The target is the phage gp6-like head-tail connector protein from Staphylococcus pseudintermedius.

Target sequence: MLTLELEDVKNRLRIDHDFDDAEIKGLIQASEQEIQGAVSGYKKADAFYEDNALYRLAVVNQVGHHYESRATTSQFVKHDVAPSSLALIQSLRGAYALWKSDASNTE

Starting binder sequence: SEEEREREREEAEREFERNMERIREQFLDFLEDEYRIEKKKARDDGDEEAAEEKMERQYKQFQKAFAAQREAFEEELREAEHQ

In silico complex, binder last:
């Protein structure tokens, strides 16, 4: 994925070291599954997520949430990272519902 | 009490607006970064029109999602008032 590559995600989260690369790769995969599960469930919706910048933003934020919760600094900066993961998921759910309707009548 | 529920509803509305504004700001920054990369690729390939169409599609998709979420939130508030 163009914008869910390790280096892009690290840059957006302002991670400037390589110590956690393997963990971050795993978190990206897990976060994609979490966002898609919350938005479309187990239904195939690959086309909805393809070239979807709002989805990519939601995944990046979810990765940041997990990464900071696992890092020792998460207690100190918890309120500086205000993940509105629910708000992003709700926005994607609304868009997904419209996309399903439009997919039936795609122009 | 009803007064506590009304205060909680008003706080939920303020939180919703703050969250939507925060998401909009994050998305616009995110989208700008993506299109800087795509514009560079398009210039190398000579297809800047494709990059602009992608940017416009992503922005329109965001606007639809944003409007749908706001509409759903407002409908929930109206339903609560009718009970």
């Amino acid at each position: 994925m163009l914008t869910l590559e390790l280096e892009d995600v690290k840059n957006r989260l302002r991670i400037d070291h390589d110590f956690d690369d393997a963990e971050i790769k795993g978190l990206i995969q897990a976060s994609e599954q979490e966002i898609q599960g919350a938005v479309s469930g187990y239904k195939k919706a690959d086309a909805f997520y393809e070239d979807n910048a709002l989805y990519r933003l939601a995944v990046v934020n979810q990765v940041g949430h997990h990464y900071e919760s696992r890092a020792t600094t998460s207690q100190f900066v918890k309120h500086d990272v205000a993940p509105s993961s629910l708000a992003l998921i709700q926005s994607l759910r609304g868009a997904y519902a419209l996309w399903k309707s439009d997919a039936s009548n795609t122009e | 009490s009803e007064e506590e529920r009304e205060r909680e509803r008003e706080e939920a509305e303020r939180e919703f607006e703050r969250n939507m504004e925060r998401i909009r700001e994050q998305f616009l920054d995110f989208l700008e970064d993506e299109y800087r990369i795509e514009k560079k690729k398009a210039r190398d390939d000579g297809d800047e029109e494709a990059a602009e169409e992608k940017m416009e599609r992503q922005y329109k998709q965001f606007q639809k999602a944003f409007a749908a979420q706001r509409e759903a939130f407002e409908e929930e508030l109206r339903e609560a008032e009718h009970q």

All structures here are modeled, so every binding effect is a prediction rather than a measurement.

The first mutant carries Q26→W, Q58→R and F62→L. In the starting binder, Q26 lies against target L57 and hydrogen-bonds to target N61, Q58 hydrogen-bonds to the backbone of target D51 and A53, and F62 grazes target L54. The predicted effect of these edits on binding is negative. The model finds no reliable placement for the mutant, perhaps because bulkier side chains cannot reproduce the glutamines' hydrogen bonds.

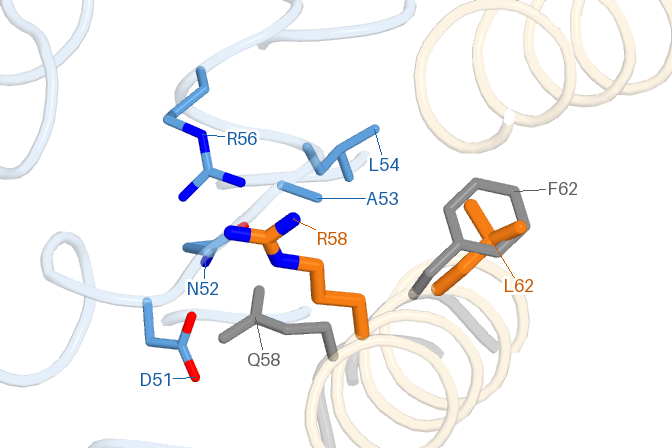
Q58→R and F62→L near target D51, A53 and L54, with old side chains in gray, new ones in orange and target residues in blue. In every panel, a dashed line is a polar contact in that particular model; the text follows the consensus of the predictions, so the two can differ.

Another mutant combines Q26→M, F30→Y, K41→R and Q58→R. Besides the same two glutamines, it replaces F30, which sits against target R12, A53, R56 and L57, and K41, which has no lasting contact. For this combination, predicted binding worsens. The pose is again uncertain. Methionine lacks the amide that bonds to target N61, though any of the edits could contribute.

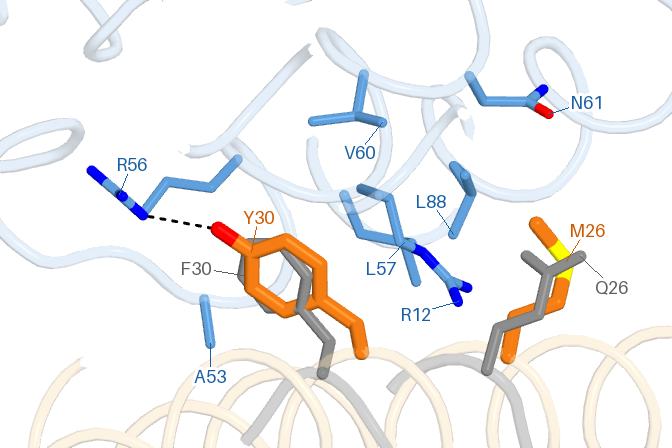
F30→Y and Q26→M beside target R12, A53, R56, L57 and N61.

Next come Q26→A, F27→Y and K54→E. Binder Q26 reaches target L57 and N61, F27 covers target A53, L54 and L57, and binder K54 forms a salt bridge with target D51. Modeled binding under these edits is impaired, and no dependable complex emerges. Each has a plausible cost: alanine gives up a hydrogen bond, tyrosine brings a hydroxyl to a nonpolar patch, and glutamate faces a like charge.

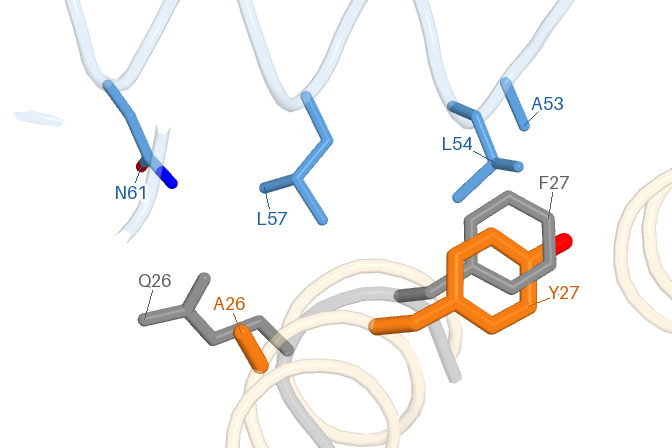
F27→Y and Q26→A near target A53, L54, L57 and N61.

F30→L and Q69→G alter one residue on each binder helix. F30 contacts target R12, A53, R56 and L57, while Q69 hydrogen-bonds to the backbone of target A87 and to S91. The pair yields a binder predicted to grip the target far more firmly than the parent sequence. L30 nestles against target L2, A53 and L57, and G69 only skims target Q90 and S91. Elsewhere, binder I23 gains target S84, and binder E38 and K54 reach target M1. Two smaller side chains may let the helices settle more snugly, though neither can be credited alone. This mutant becomes the parent sequence.

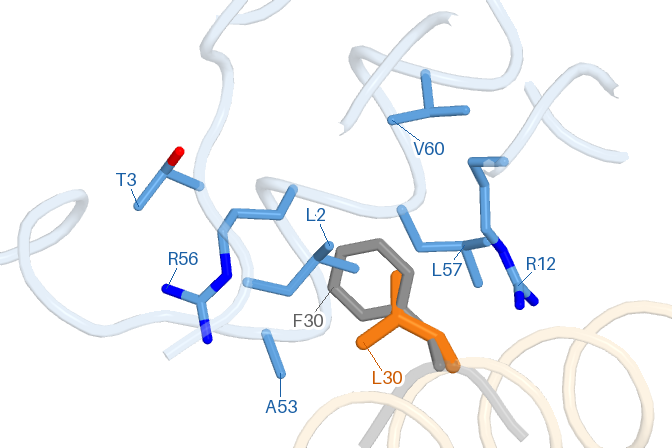
F30→L among target L2, R12, A53, R56 and L57.

The following mutant has I23→M, Q26→W, Q61→R and A65→Y. Binder I23 rests on target S84, A87 and L88, and Q26 bonds to target N61 and, through a backbone hydrogen bond, R12. Binder Q61 brushes target D51, and A65 meets target S91. Given these edits, the model expects greatly diminished binding. It cannot place the binder with confidence, and crowding by tryptophan and tyrosine is a likely reason.

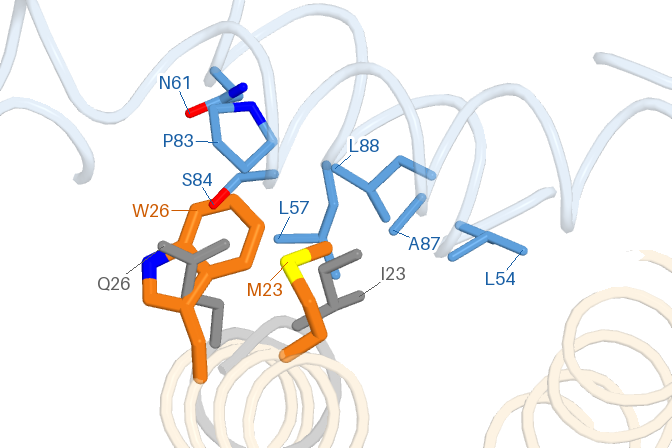
I23→M and Q26→W near target L57, N61, S84, A87 and L88.

F16→H, N19→K and L30→N all fall on the binder's first helix. F16 lightly touches target Q90, N19 skims target P83 and A87, and L30 lies against target L2, A53 and L57. Their computed effect on binding is strongly negative, with no trustworthy pose. The polar asparagine is the natural suspect, since it replaces a leucine in nonpolar surroundings.

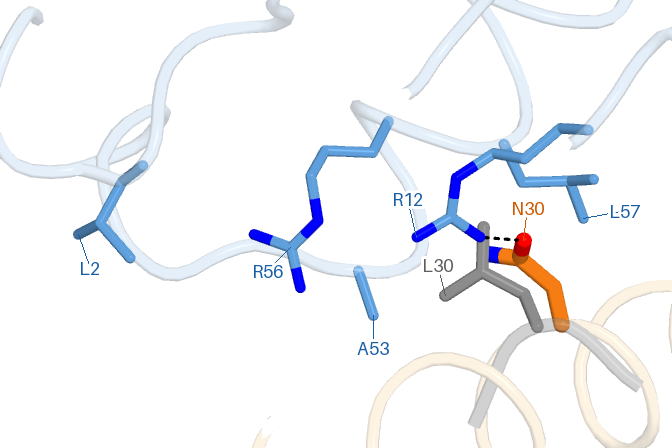
L30→N beside target L2, A53 and L57.

Q58→N and F66→M sit on the second helix, where Q58 hydrogen-bonds to the backbone of target D51 and A53 and F66 grazes target S91. With this pair, predicted binding worsens. N58 still touches target A53 but makes neither hydrogen bond, and M66 lies on target L54. Binder N19 gains target A87, while I23 loses target S84. The missing bonds may matter, but the two edits cannot be separated.

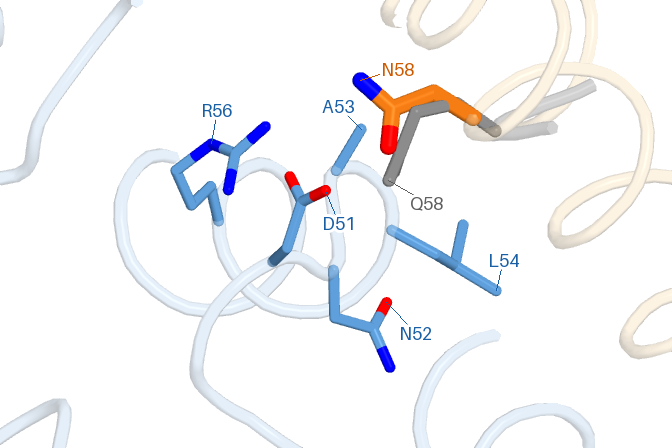
Q58→N near target D51, N52 and A53.

Another mutant brings together L30→I, E34→A and K41→L. Binder L30 contacts target L2, A53 and L57, E34 touches target L2 and forms a salt bridge with target R56, and K41 just reaches target M1. Predicted binding under these edits is severely impaired, and the binder's position is unresolved. Alanine cannot keep the salt bridge, and isoleucine, which branches close to the backbone, may fit poorly in leucine's place.

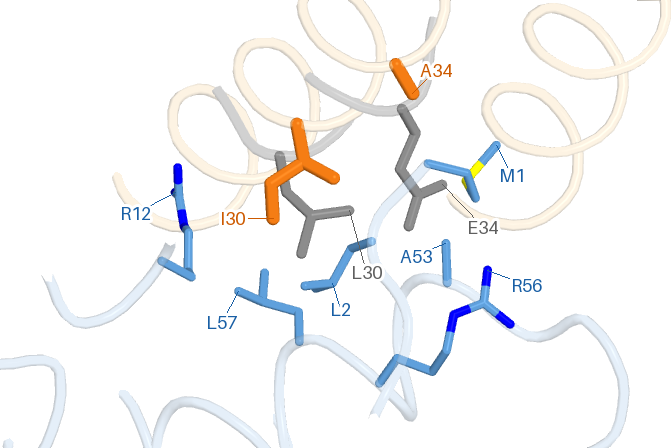
L30→I and E34→A near target L2, A53, R56 and L57.

F16→I, N19→D, L30→N and A65→T are tried together. Binder F16 and N19 make glancing contacts around target P83, A87 and Q90, L30 meets target L2, A53 and L57, and A65 sits on target S91. The result is a binder expected to hold the target far less firmly than the parent sequence. No convincing pose appears. Asparagine at binder position 30 has now accompanied this result twice, which suggests that the site needs a nonpolar residue.

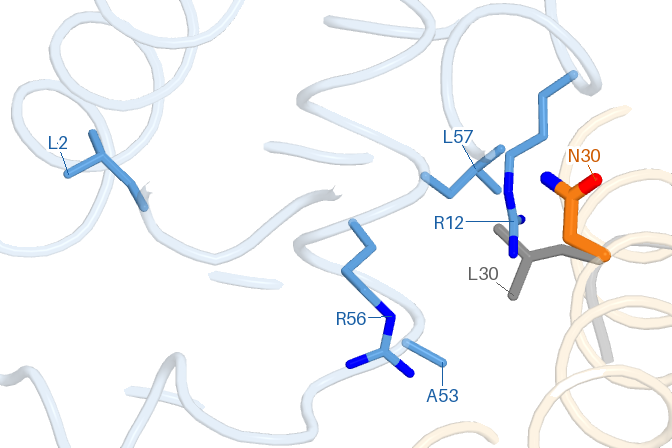
L30→N with target L2, R12, A53, R56 and L57.

The next edits are I37→K, E48→V, K54→R and Q58→N. Binder I37 and K54 both touch target M1, E48 has no lasting contact, and Q58 bonds to the backbone of target D51 and A53. Given these edits, the model expects improved binding. K37 forms a salt bridge with target D8, R54 forms one with target D51, and V48 stays clear of the target. N58 keeps both backbone hydrogen bonds this time, so its behavior appears to depend on the other edits. Pairing positive side chains with the target's aspartates probably helps. This mutant becomes the parent sequence.

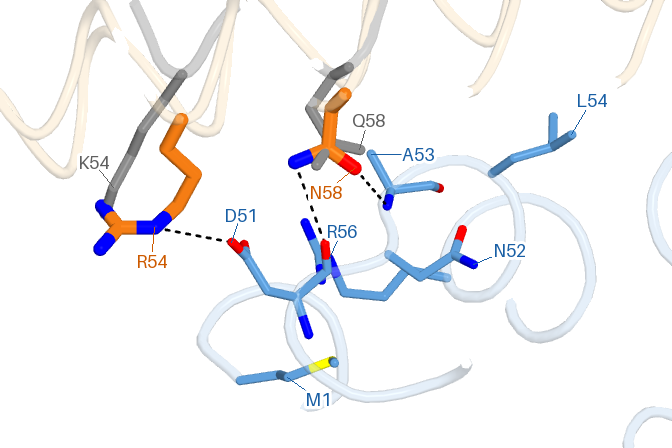
Q58→N and K54→R near target M1, D51 and A53.

R22→G, R57→K and F62→A each shorten a binder side chain. R22 grazes target S84, R57 forms a salt bridge with target D51, and F62 brushes target L54. The predicted effect on binding is positive. None of the new residues makes steady contact, but binder F66 now rests on target L54. Removing the ring at position 62 may make room for it, though the contacts do not fully explain the gain. All three edits pass into the parent sequence.

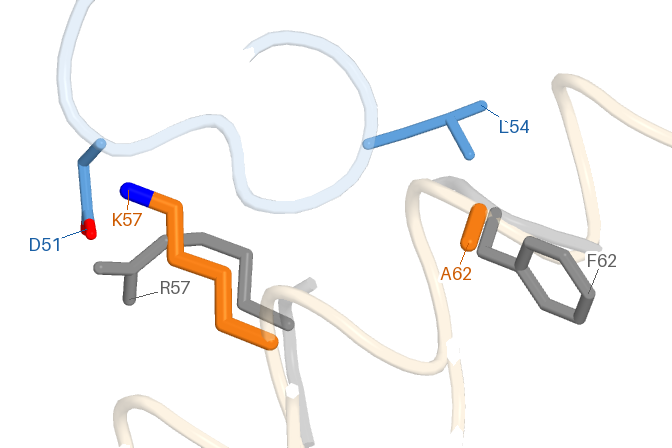
R57→K and F62→A beside target D51 and L54.

I23→M and A65→G change residues facing the same target helix: I23 lies on its A87 and L88, and A65 on its S91. Here, modeled binding worsens. M23 keeps isoleucine's partners and adds target S91, which binder F66 also reaches, while G65 only skims target S91 and A95. Glycine removes a close-fitting methyl group and can loosen a helix, which may outweigh the added contacts.

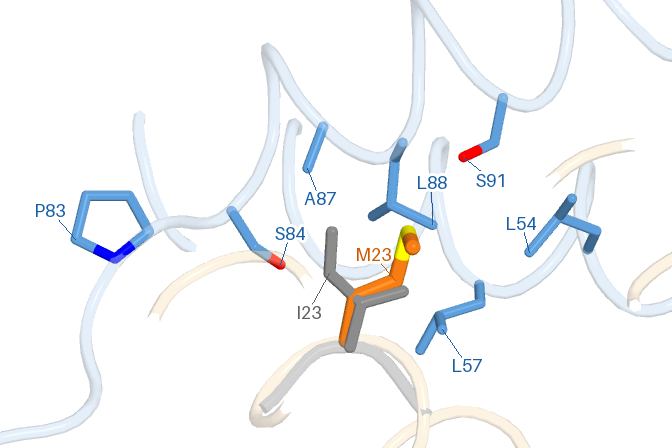
I23→M near target A87, L88 and S91.

F16→I, L31→I and R54→M replace residues with only light contacts in the parent sequence: F16 with target Q90, L31 with target A53, and R54 with target M1 and D51. Computed binding under these edits is greatly impaired. I16 has no steady partner, I31 still grazes target A53, and M54 rests on target M1. Binder F27 and E38 gain contacts, but N58 loses its hydrogen bond to the backbone of target A53. That loss, along with the missing positive charge near target D51, may explain the drop.

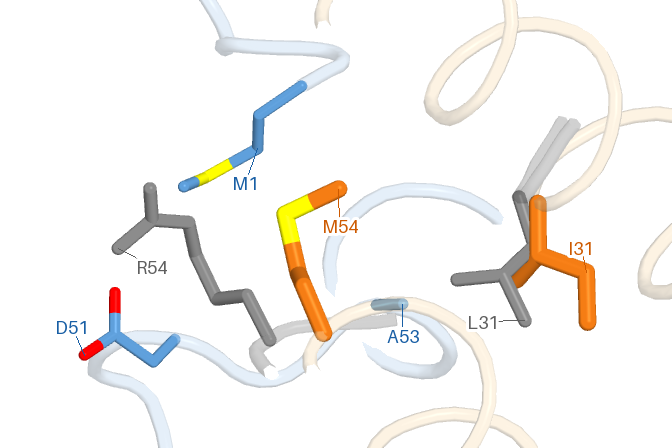
R54→M and L31→I near target M1, D51 and A53.

Another mutant carries L30→M, E34→D, E38→Q and A68→Y. Binder L30 now touches target R12, A53 and L57, E34 pairs with target R56, E34 and E38 both meet target L2, and A68 lies over target G94. These edits yield a binder predicted to grip far less firmly than the parent sequence. M30 trades target A53 for R56, D34 keeps the salt bridge but loses target L2, Q38 shifts to target M1, and Y68 stays over target G94. Binder D33 also loses its salt bridge to target R12. The first helix may be seated less well, or tyrosine may be too bulky.

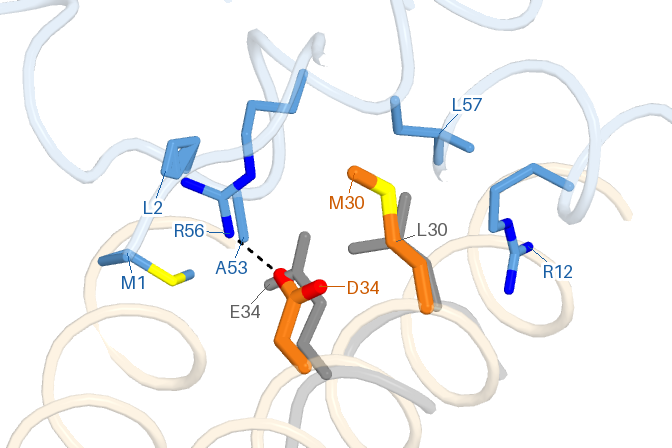
L30→M and E34→D among target L2, R12, A53, R56 and L57.

I23→T, R54→Y, F66→G and E76→S span both helices. Binder I23 contacts target A87 and L88, R54 skims target M1 and D51, F66 covers target L54, and E76 hydrogen-bonds to target Q90. Given these edits, the model expects much weaker binding and offers no reliable pose. Stripping nonpolar bulk from positions 23 and 66 together plausibly leaves the target's leucines poorly covered.

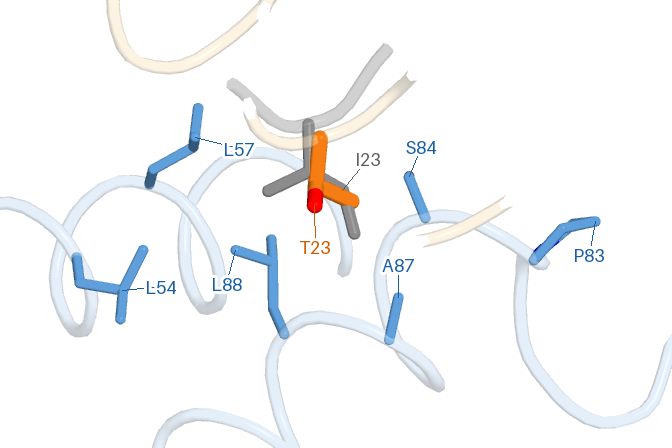
I23→T near target S84, A87 and L88.

Next are F27→V, N58→T and A65→S. Binder F27 lies on target A53 and L54, N58 bonds to the backbone of target A53, and A65 meets target S91. The modeled effect on binding is strongly negative. V27 retains only target L54, T58 touches target A53 without the hydrogen bond, and S65 merely brushes target L54, S91 and A95. The loss probably reflects a looser fit across these sites.

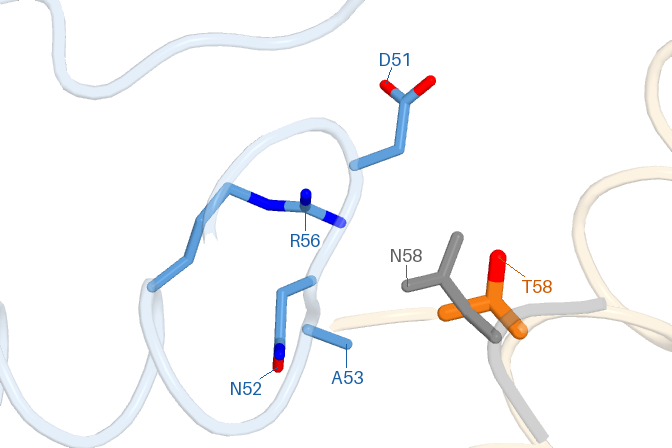
N58→T beside target D51, N52 and A53.

R9→A, F16→H, D29→S and K57→R form another mutant. Binder R9 and K57 have no lasting contacts, F16 grazes target Q90, and D29 forms a salt bridge with target R12. With these edits, predicted binding improves. H16 settles on target A87, S29 hydrogen-bonds to target R12, and the restored R57 regains its salt bridge with target D51, while A9 stays clear. The added contacts may account for the gain, and the result suggests that histidine was not the main problem when it accompanied L30→N. All four edits are kept.

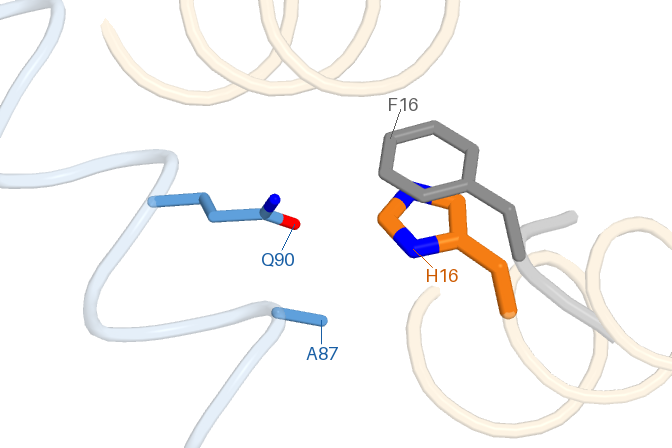
F16→H near target A87 and Q90.

This mutant is the best design overall, with a confidently modeled interface and far better predicted binding than the starting binder.

Final binder sequence: SEEEREREAEEAEREHERNMEGIREQFLSLLEDEYRKEKKKARDDGDVEAAEERMERNYKQAQKAFAAGREAFEEELREAEHQ

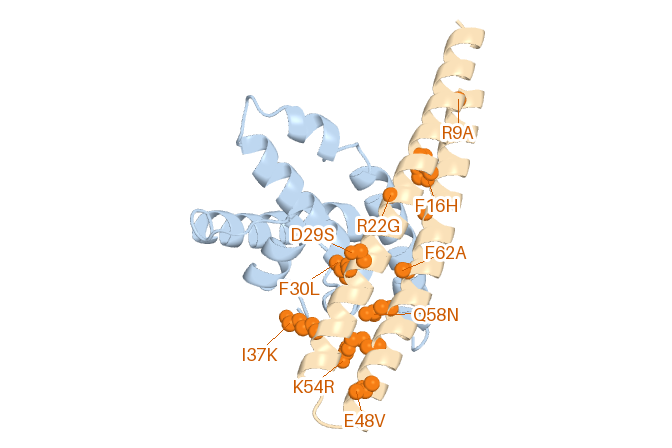
The whole final complex, with the target in pale blue, the binder in pale orange and side chains that differ from the start as orange spheres.

The predictions favor a binder that covers the target's nonpolar residues with well-fitted side chains: I23 on target A87 and L88, F27 on target A53 and L54, L30 on target L57, and F66 on target L54. Small alanines at binder positions 65 and 68 suit the close approach to target S91 and G94. An amide at position 26 supplies the hydrogen bond to target N61, and another at position 58 lies against target A53.

Around this core, the predictions favor complementary charges: binder D33 and E34 for target R12 and R56, K37 for target D8, and R54 and R57 for target D51. Binder S29 and E76 add hydrogen bonds to target R12 and Q90, and H16 rests on target A87.

The models disfavor replacing binder I23, Q26, F27 or A65, putting a polar residue at position 30, shortening E34, and removing the positive charge at position 54. Extra bulk is no sure gain, since the largest predicted improvement comes with two smaller residues, L30 and G69. Because every mutant combines several edits, these preferences are inferences from the overall pattern.